Target, the ribosomal processing cysteine protease Prp from Mycoplasmatota (possibly one domain of it): MIKYHVRKDQAITEVKVSGHANYAKHGEDIVCAAVSTATILTYNALERMGFKDNLNVSVSDGFFHLEVLKPNEFLGYLLDNLEDTLHQLELQYPKYIKYQKEG

Starting antibody Fv, heavy and light variable domains: VH: EVQLVESGAEVKKPGSSVKVSCMASGGSIRKHGISWVRQAPGQGLEWMGGIIALLGTTNYAQKFQGRVTITADASTSTVYMELSSLRSEDTAVYYCARLIVMRTEDGSTPVIDVWGQGTTVTVSS VL: QSALTQPASLSGSPGQSITISCSGSSSDLGDDNDVSWYQQHPGKAPKLIIYDDSDRPSGVSDRLSGSKSGTTASLTISGLQAEDEADYYCSSYLDGMKYVFGGGTKLTVL

Co-folded model of the target and the binder:
Amino acid sequence: MIKYHVRKDQAITEVKVSGHANYAKHGEDIVCAAVSTATILTYNALERMGFKDNLNVSVSDGFFHLEVLKPNEFLGYLLDNLEDTLHQLELQYPKYIKYQKEG
Amino acid sequence: EVQLVESGAEVKKPGSSVKVSCMASGGSIRKHGISWVRQAPGQGLEWMGGIIALLGTTNYAQKFQGRVTITADASTSTVYMELSSLRSEDTAVYYCARLIVMRTEDGSTPVIDVWGQGTTVTVSS
Amino acid sequence: QSALTQPASLSGSPGQSITISCSGSSSDLGDDNDVSWYQQHPGKAPKLIIYDDSDRPSGVSDRLSGSKSGTTASLTISGLQAEDEADYYCSSYLDGMKYVFGGGTKLTVL
């Protein structure tokens, strides 16, 4: 199962996504593919817009962690869109991706 | 405060089609899904299909596959359900309902929480 | 031919408690399936009363409680009142926006 968490202070300050959906075997898992695409597209867009120094990002197999060091309005819009996308994937695949409170 | 308002009652002939609208007020269809559930007279609730407009995805109950089409217009916050090749057994109240992720103790869960008022469709010759 | 099985009707007296059962296969009503309950008064749309097996939406009386064990979900209504007379439906979320409903239970308060 993929777990995701979003921390906010008026705006998103952290996005963490971890785990594997196990919807299908590796290479055929559309849930894992959708989550990986959404997270990486978001980060690549932020980097192209010049926000690389505004962020601290860690990516590895089954792990995506983004922290906001310097907030910005347009950076916030892209992170809001990522959250909305993860939320809608949860609506469609609740057995394979779910929101997690930090504990 | 989200309300779903459906289009008015319709009387149709067998073999025709019906298109029911569902407009969301007080919210945005970009933030949730819409499910369609029907209820024949004196019968229970029957799921027909649903849409997640932000992802551009639909899914239909196998019973209705090929006869039902669900679409969305985000600019008007309106979802449409079209049922073709109508028969007398399609006489029912057609509900749209909001599919959201609700907060729980240990995370979240999908749920249908808000229902439209229902659209009566009568199919008779 | 509902995927979930409920008794067709139940009755109780004011002040009593009643329990409505909802059962299904392990694929329709198992550990991975979140169960919801809906109350429907005559001529009205259904209303969500229980979600995630046992949680109540804001504004729903604490006289209504839900539980799930194995492949059976239960709705318990304590302190029955005349306003509880309605049709009750369980539902289970499968995935991909798919829902299955029980056949419904007509509750009469005598």

The site centres on a target helix spanning D84 to Q92, with the following loop (P94, K95) and nearby strands (Y4, K98, Y99). Heavy-chain I52, L54, L55, L99 and V101 lie against the helix, while heavy-chain K31, T57 and S108 add polar contacts. Light-chain Y93 and G96 hydrogen-bond to the backbone at the helix's end.

Numbering is sequential along each chain and follows no antibody scheme. All structures and effects described here come from computer prediction, not measurement. Each step mutates the reference, the best design so far, and is compared with it.

## Step 1: Heavy-chain L55F

In CDR-H2, L55 rests against target Q88 and L89. With L55F, predicted binding is unchanged, so the starting design remains the reference. The phenylalanine keeps both contacts and reaches target T85, and heavy-chain K31 gains a backbone hydrogen bond to target H87. There seems to be room for a ring, but little reward for it.

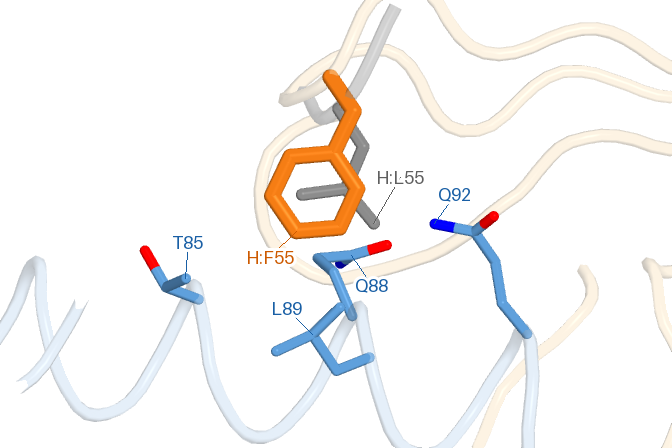
Heavy-chain L55F beside target T85, Q88, L89 and Q92, with the old side chain gray, the new one orange and target residues blue. Dashes in these pictures mark polar contacts in a single prediction; the description keeps to bonds found in a majority of the models.

## Step 2: Heavy-chain L54F

The neighbouring L54 lies against target D84 and Q88. L54F is expected neither to help nor to hurt, and is left out. The ring adds target T85 to its contacts, but all three partners are polar and probably offer little to a larger hydrophobic group.

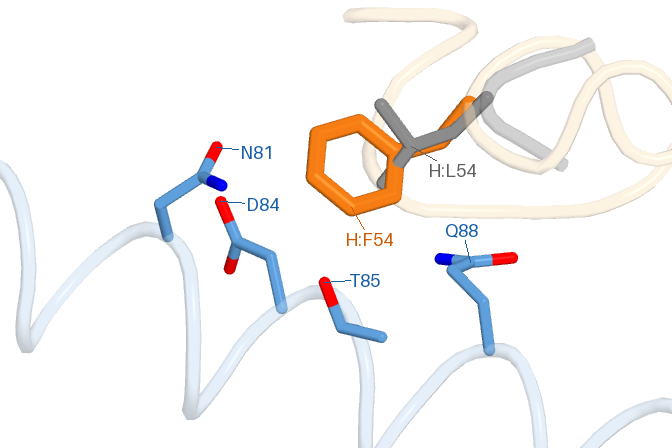
Heavy-chain L54F with target N81, D84, T85 and Q88.

## Step 3: Heavy-chain P110W

P110W replaces a CDR-H3 proline that sits against target P94. The mutant is predicted to bind far worse and is discarded. The model cannot place it on the target with confidence, leaving no new contacts to read. Tryptophan is probably too bulky for this spot.

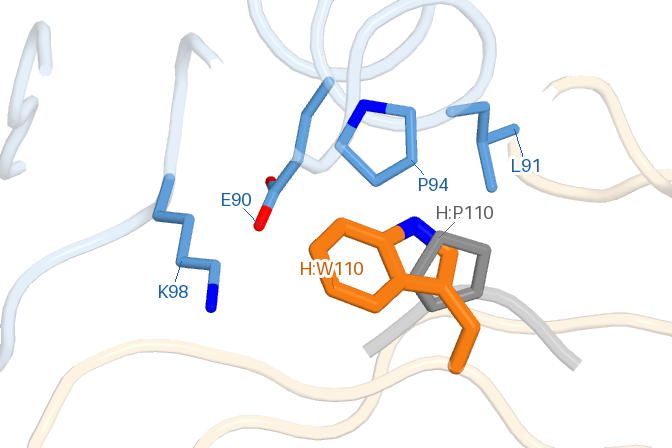
Heavy-chain P110W with target E90, L91, P94 and K98.

## Step 4: Heavy-chain G107T

G107, also in CDR-H3, only grazes target Y99. G107T leaves predicted binding about the same, and the reference stands. The threonine brushes target K98. Heavy-chain R103 gains a hydrogen bond to target Y4, while heavy-chain K31 loses its backbone bond to target Q88. The loop apparently does not need glycine's flexibility here.

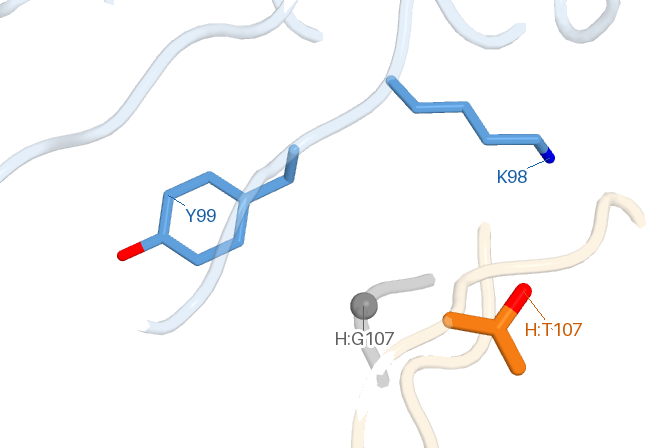
Heavy-chain G107T with target K98 and Y99.

## Step 5: Heavy-chain R30A, H32N and L99R

In CDR-H1, R30 lightly contacts target Q88, and H32 skims target Q88 and L91. In CDR-H3, L99 packs against that same L91. Together, R30A, H32N and L99R are expected to hurt badly, and none is kept. No reliable complex emerges. L99R is a plausible cause, since it puts a charge against a hydrophobic side chain, but the three effects cannot be separated.

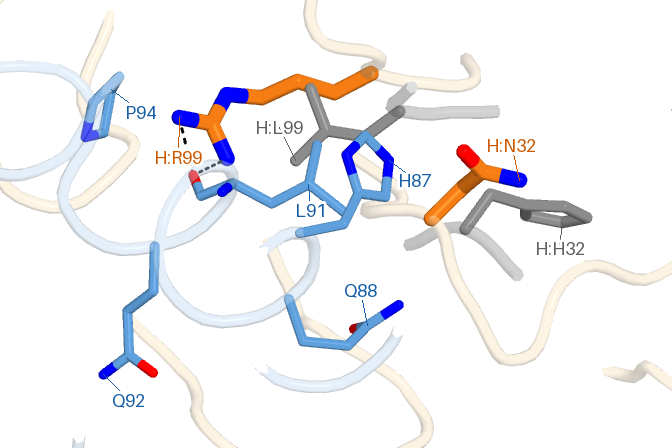
Heavy-chain L99R and H32N with target H87, Q88, L91, Q92 and P94.

## Step 6: Heavy-chain G107N

G107N returns to the glycine at the fringe of target Y99. Predicted binding holds steady, so the glycine stays. Like threonine, asparagine just reaches target K98, and the bond from heavy-chain R103 to target Y4 reappears. Heavy-chain L55 slips off target L89. Position 107 looks too peripheral for these side chains to matter.

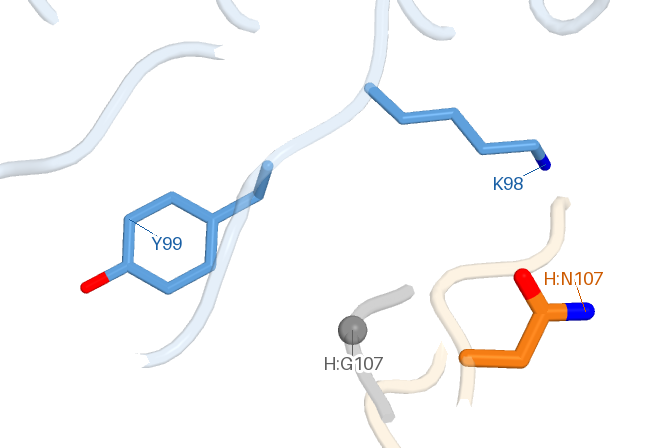
Heavy-chain G107N with target K98 and Y99.

## Step 7: Heavy-chain R30E, L54M and P110V

R30E reverses a charge at the edge of target Q88, L54M alters the contact with target D84 and Q88, and P110V replaces the proline against target P94. The combination is predicted to bind about as well as the reference and is not adopted.

E30 makes a backbone hydrogen bond to Q88, M54 keeps leucine's partners, and V110 touches target L91 as well as P94. In this company proline is dispensable at 110, which suggests that tryptophan's problem was size.

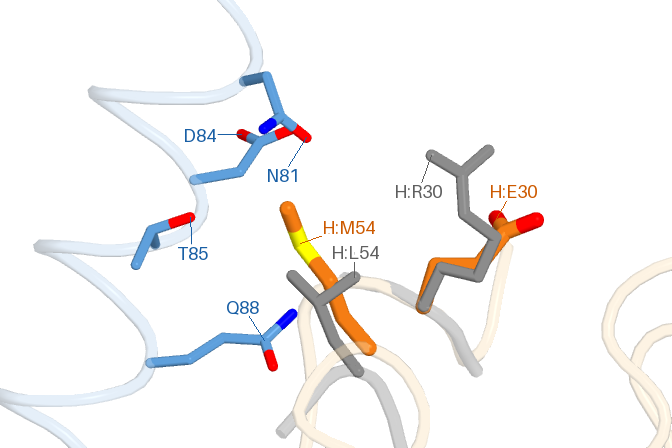
Heavy-chain L54M and R30E with target N81, D84, T85 and Q88.

## Step 8: Heavy-chain D106E

D106 in CDR-H3 has no consistent contact with the target. D106E makes no real difference to predicted binding and is set aside. Glutamate finds no lasting partner either, and likely just presents the same charge to solvent.

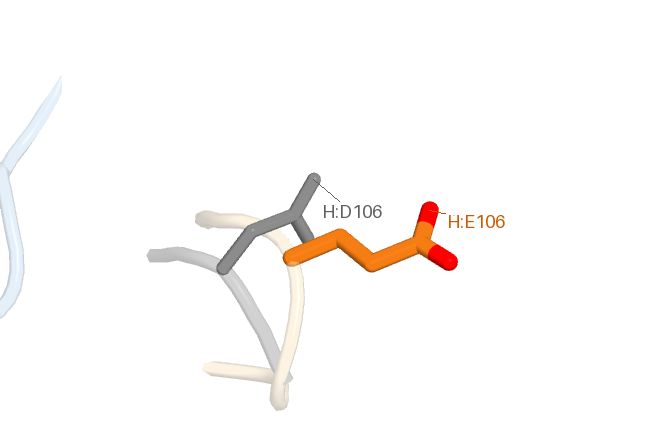
Heavy-chain D106E, with no target residue close enough to draw.

## Step 9: Heavy-chain L99P, R103N and S108F

L99P, R103N and S108F all fall in CDR-H3, where L99 meets target L91, R103 has no stable partner and S108 hydrogen-bonds to target E90. Predicted binding is greatly reduced, and the set is dropped. The model settles on no trustworthy arrangement. Proline could distort the loop's base, and phenylalanine cannot make serine's side-chain hydrogen bond, but no single mutation can be blamed.

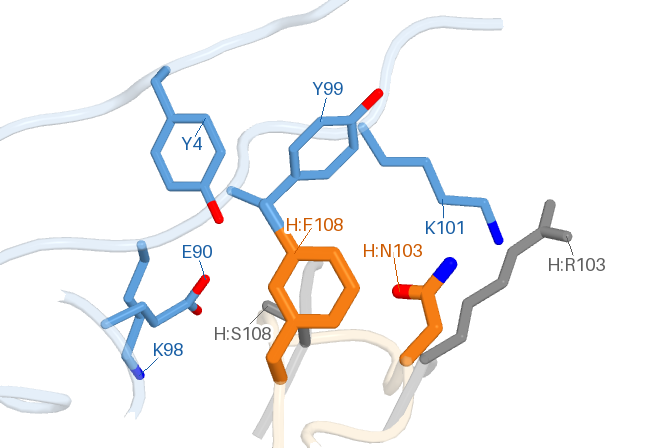
Heavy-chain S108F and R103N with target Y4, E90, K98, Y99 and K101.

## Step 10: Heavy-chain H32T

H32T shortens a residue in slight contact with target Q88 and L91. Predicted binding is essentially unchanged, and histidine is retained. Threonine grazes only L91. Heavy-chain K31 loses its backbone bond to Q88, and heavy-chain L55 leaves target L89, so neither contact appears essential.

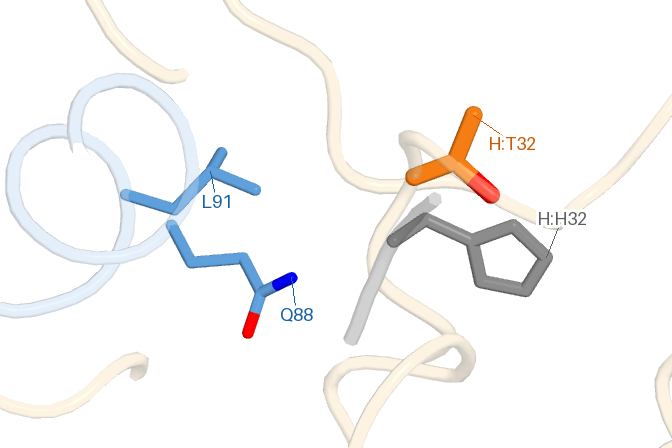
Heavy-chain H32T with target Q88 and L91.

## Step 11: Heavy-chain G107S

G107S adds a small polar side chain where glycine skims target Y99. The expected effect is neutral, and the reference stays. Serine makes no persistent contact. The backbone bond of heavy-chain K31 moves from target Q88 to H87, and heavy-chain R103 again bonds to target Y4. That bond has accompanied every mutation at 107 without a predicted gain, so an extra hydrogen bond need not mean a better design.

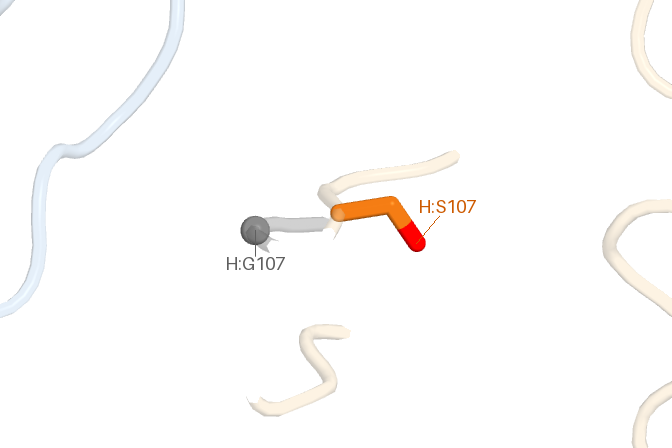
Heavy-chain G107S, with the old binder laid onto the new pose and no target residue close enough to draw.

## Step 12: Heavy-chain R30L and D106T, light-chain K98I

Heavy-chain R30L changes a residue that only brushes target Q88. Heavy-chain D106T and light-chain K98I, in CDR-L3, change residues with no regular target contact. This design is predicted to bind better and becomes the reference, carrying all three mutations forward.

The new side chains engage the target no more than the old ones. Elsewhere, heavy-chain L55 gains target Q92, heavy-chain P110 shifts from target P94 to L91, and light-chain D32 leaves target K95. Removing three charges may let the loops settle differently, but the contacts do not establish a cause or single out a mutation.

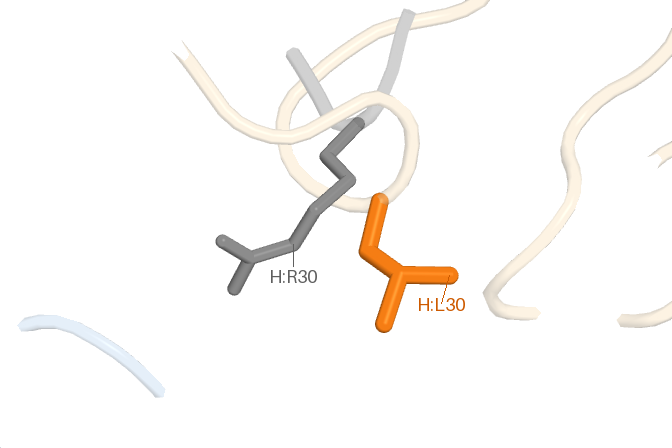
Heavy-chain R30L, with no target residue close enough to draw.

## Step 13: Heavy-chain I52E, L55Y and R103E

In the current reference, I52 lies against target Q88, L91 and Q92, and L55 against target Q88, L89 and Q92. R103 now forms a salt bridge with target E83, and both stacks against and hydrogen-bonds to target Y99. The combination of I52E, L55Y and R103E is expected to hurt and is not kept.

E52 and Y55 retain only Q88, while E103 merely grazes target Y99 and K101. Heavy-chain P110 regains target P94 and light-chain D95 meets target K95. Lost hydrophobic packing and a reversed charge near E83 could each account for the decline.

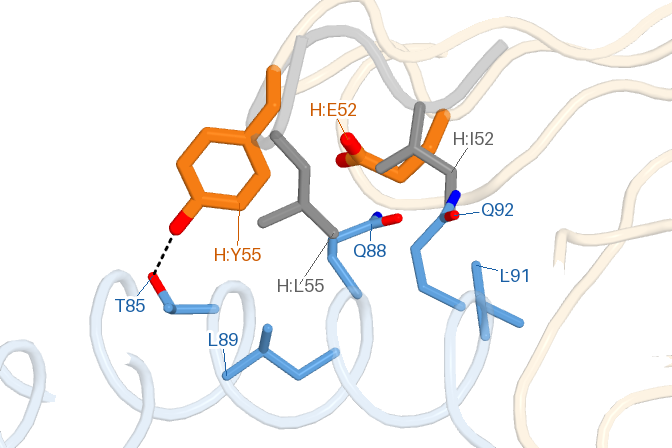
Heavy-chain L55Y and I52E with target T85, Q88, L89, L91 and Q92.

## Step 14: Heavy-chain G33Y and I52L, light-chain D95N

Heavy-chain G33Y adds a ring where glycine just reaches target L91, and heavy-chain I52L reshapes the side chain against target Q88, L91 and Q92. Light-chain D95N neutralises a residue that skims target Q92 and P94. Predicted binding falls sharply, so the reference holds. The model gives no dependable docking. Crowding by tyrosine near L91 is a reasonable guess, though the other mutations may contribute.

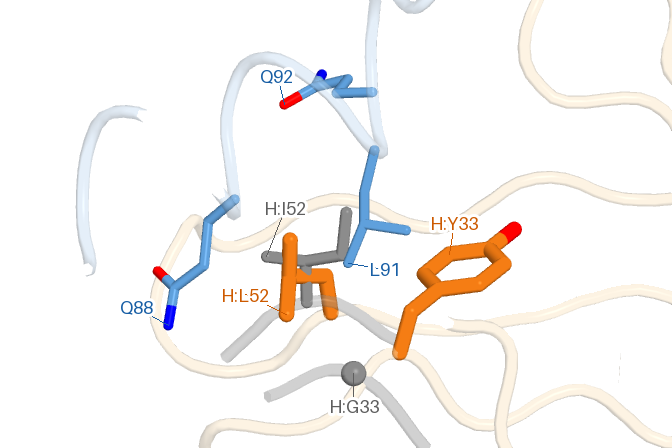
Heavy-chain I52L and G33Y with target Q88, L91 and Q92.

## Step 15: Heavy-chain L54N

L54 now rests on target T85 and Q88. With L54N, predicted binding is improved, and this design becomes the reference. Asparagine keeps only a glancing contact with Q88, so added contact does not explain the gain. Phenylalanine and methionine (the latter in a combination) brought no benefit earlier, and a small polar residue may simply suit this polar rim better than a hydrophobic one.

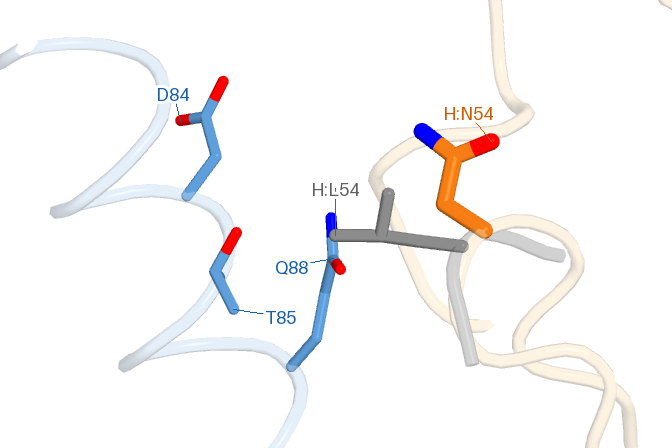
Heavy-chain L54N with target D84, T85 and Q88.

## Step 16: Heavy-chain V101P, light-chain G96N and M97L

Heavy-chain V101 nestles against target H87, E90 and L91. Light-chain G96 shares a backbone hydrogen bond with target Q92, and light-chain M97 brushes target L91 and Q92. With V101P, G96N and M97L, predicted binding is level with the reference, which is retained.

P101 keeps valine's partners, N96 keeps the backbone bond, and L97 grazes only L91. Heavy-chain I52 loses target Q92, and heavy-chain S108 loses its bonds to target K98 and Y99. The set is probably tolerated because the packing around L91 survives.

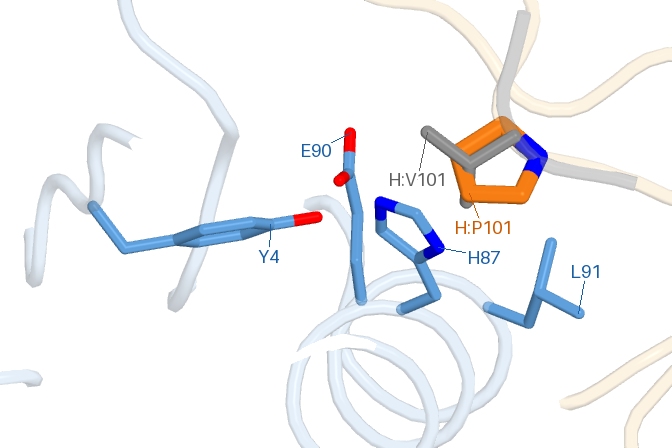
Heavy-chain V101P with target Y4, H87, E90 and L91.

## What the target wants

The best design comes from step 15 and carries heavy-chain R30L, L54N and D106T with light-chain K98I. It is predicted to bind far better than the start, although confidence in its modelled interface is moderate.

Its sequences are: VH: EVQLVESGAEVKKPGSSVKVSCMASGGSILKHGISWVRQAPGQGLEWMGGIIANLGTTNYAQKFQGRVTITADASTSTVYMELSSLRSEDTAVYYCARLIVMRTETGSTPVIDVWGQGTTVTVSS VL: QSALTQPASLSGSPGQSITISCSGSSSDLGDDNDVSWYQQHPGKAPKLIIYDDSDRPSGVSDRLSGSKSGTTASLTISGLQAEDEADYYCSSYLDGMIYVFGGGTKLTVL

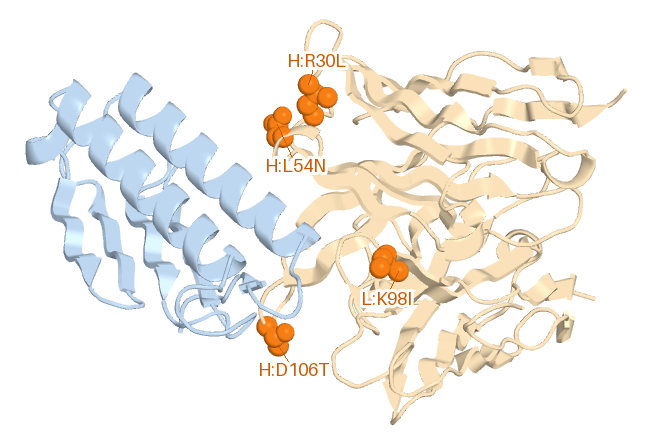
The whole final complex, with the target pale blue, the binder pale orange and side chains that differ from the start as orange spheres.

The predictions favor compact hydrophobic side chains around target L91, supplied by heavy-chain I52, L99, V101 and P110, with heavy-chain L55 covering target Q88 and L89. Polar contacts frame this core. Heavy-chain T57 and the backbone of light-chain G96 bond to target Q92, and the heavy-chain K31 backbone bonds to target Q88. Light-chain Y93 bonds to the L91 backbone and rests on target P94. Heavy-chain S108 bonds to target E90, K98 and Y99, and heavy-chain R103 also holds Y99.

At the rim, the predictions favor small, polar asparagine at heavy-chain 54 and, as a group, uncharged residues at heavy-chain 30 and 106 and light-chain 98. Extra aromatic bulk at heavy-chain 54 or 55, or a small polar side chain at heavy-chain 107, brings no predicted gain.

The clearest thing to avoid is tryptophan at heavy-chain 110. On the weaker evidence of combined mutations, the predictions also disfavor charge at heavy-chain 52 or 99, proline at 99, large rings at 33 or 108, and an acidic residue at 103.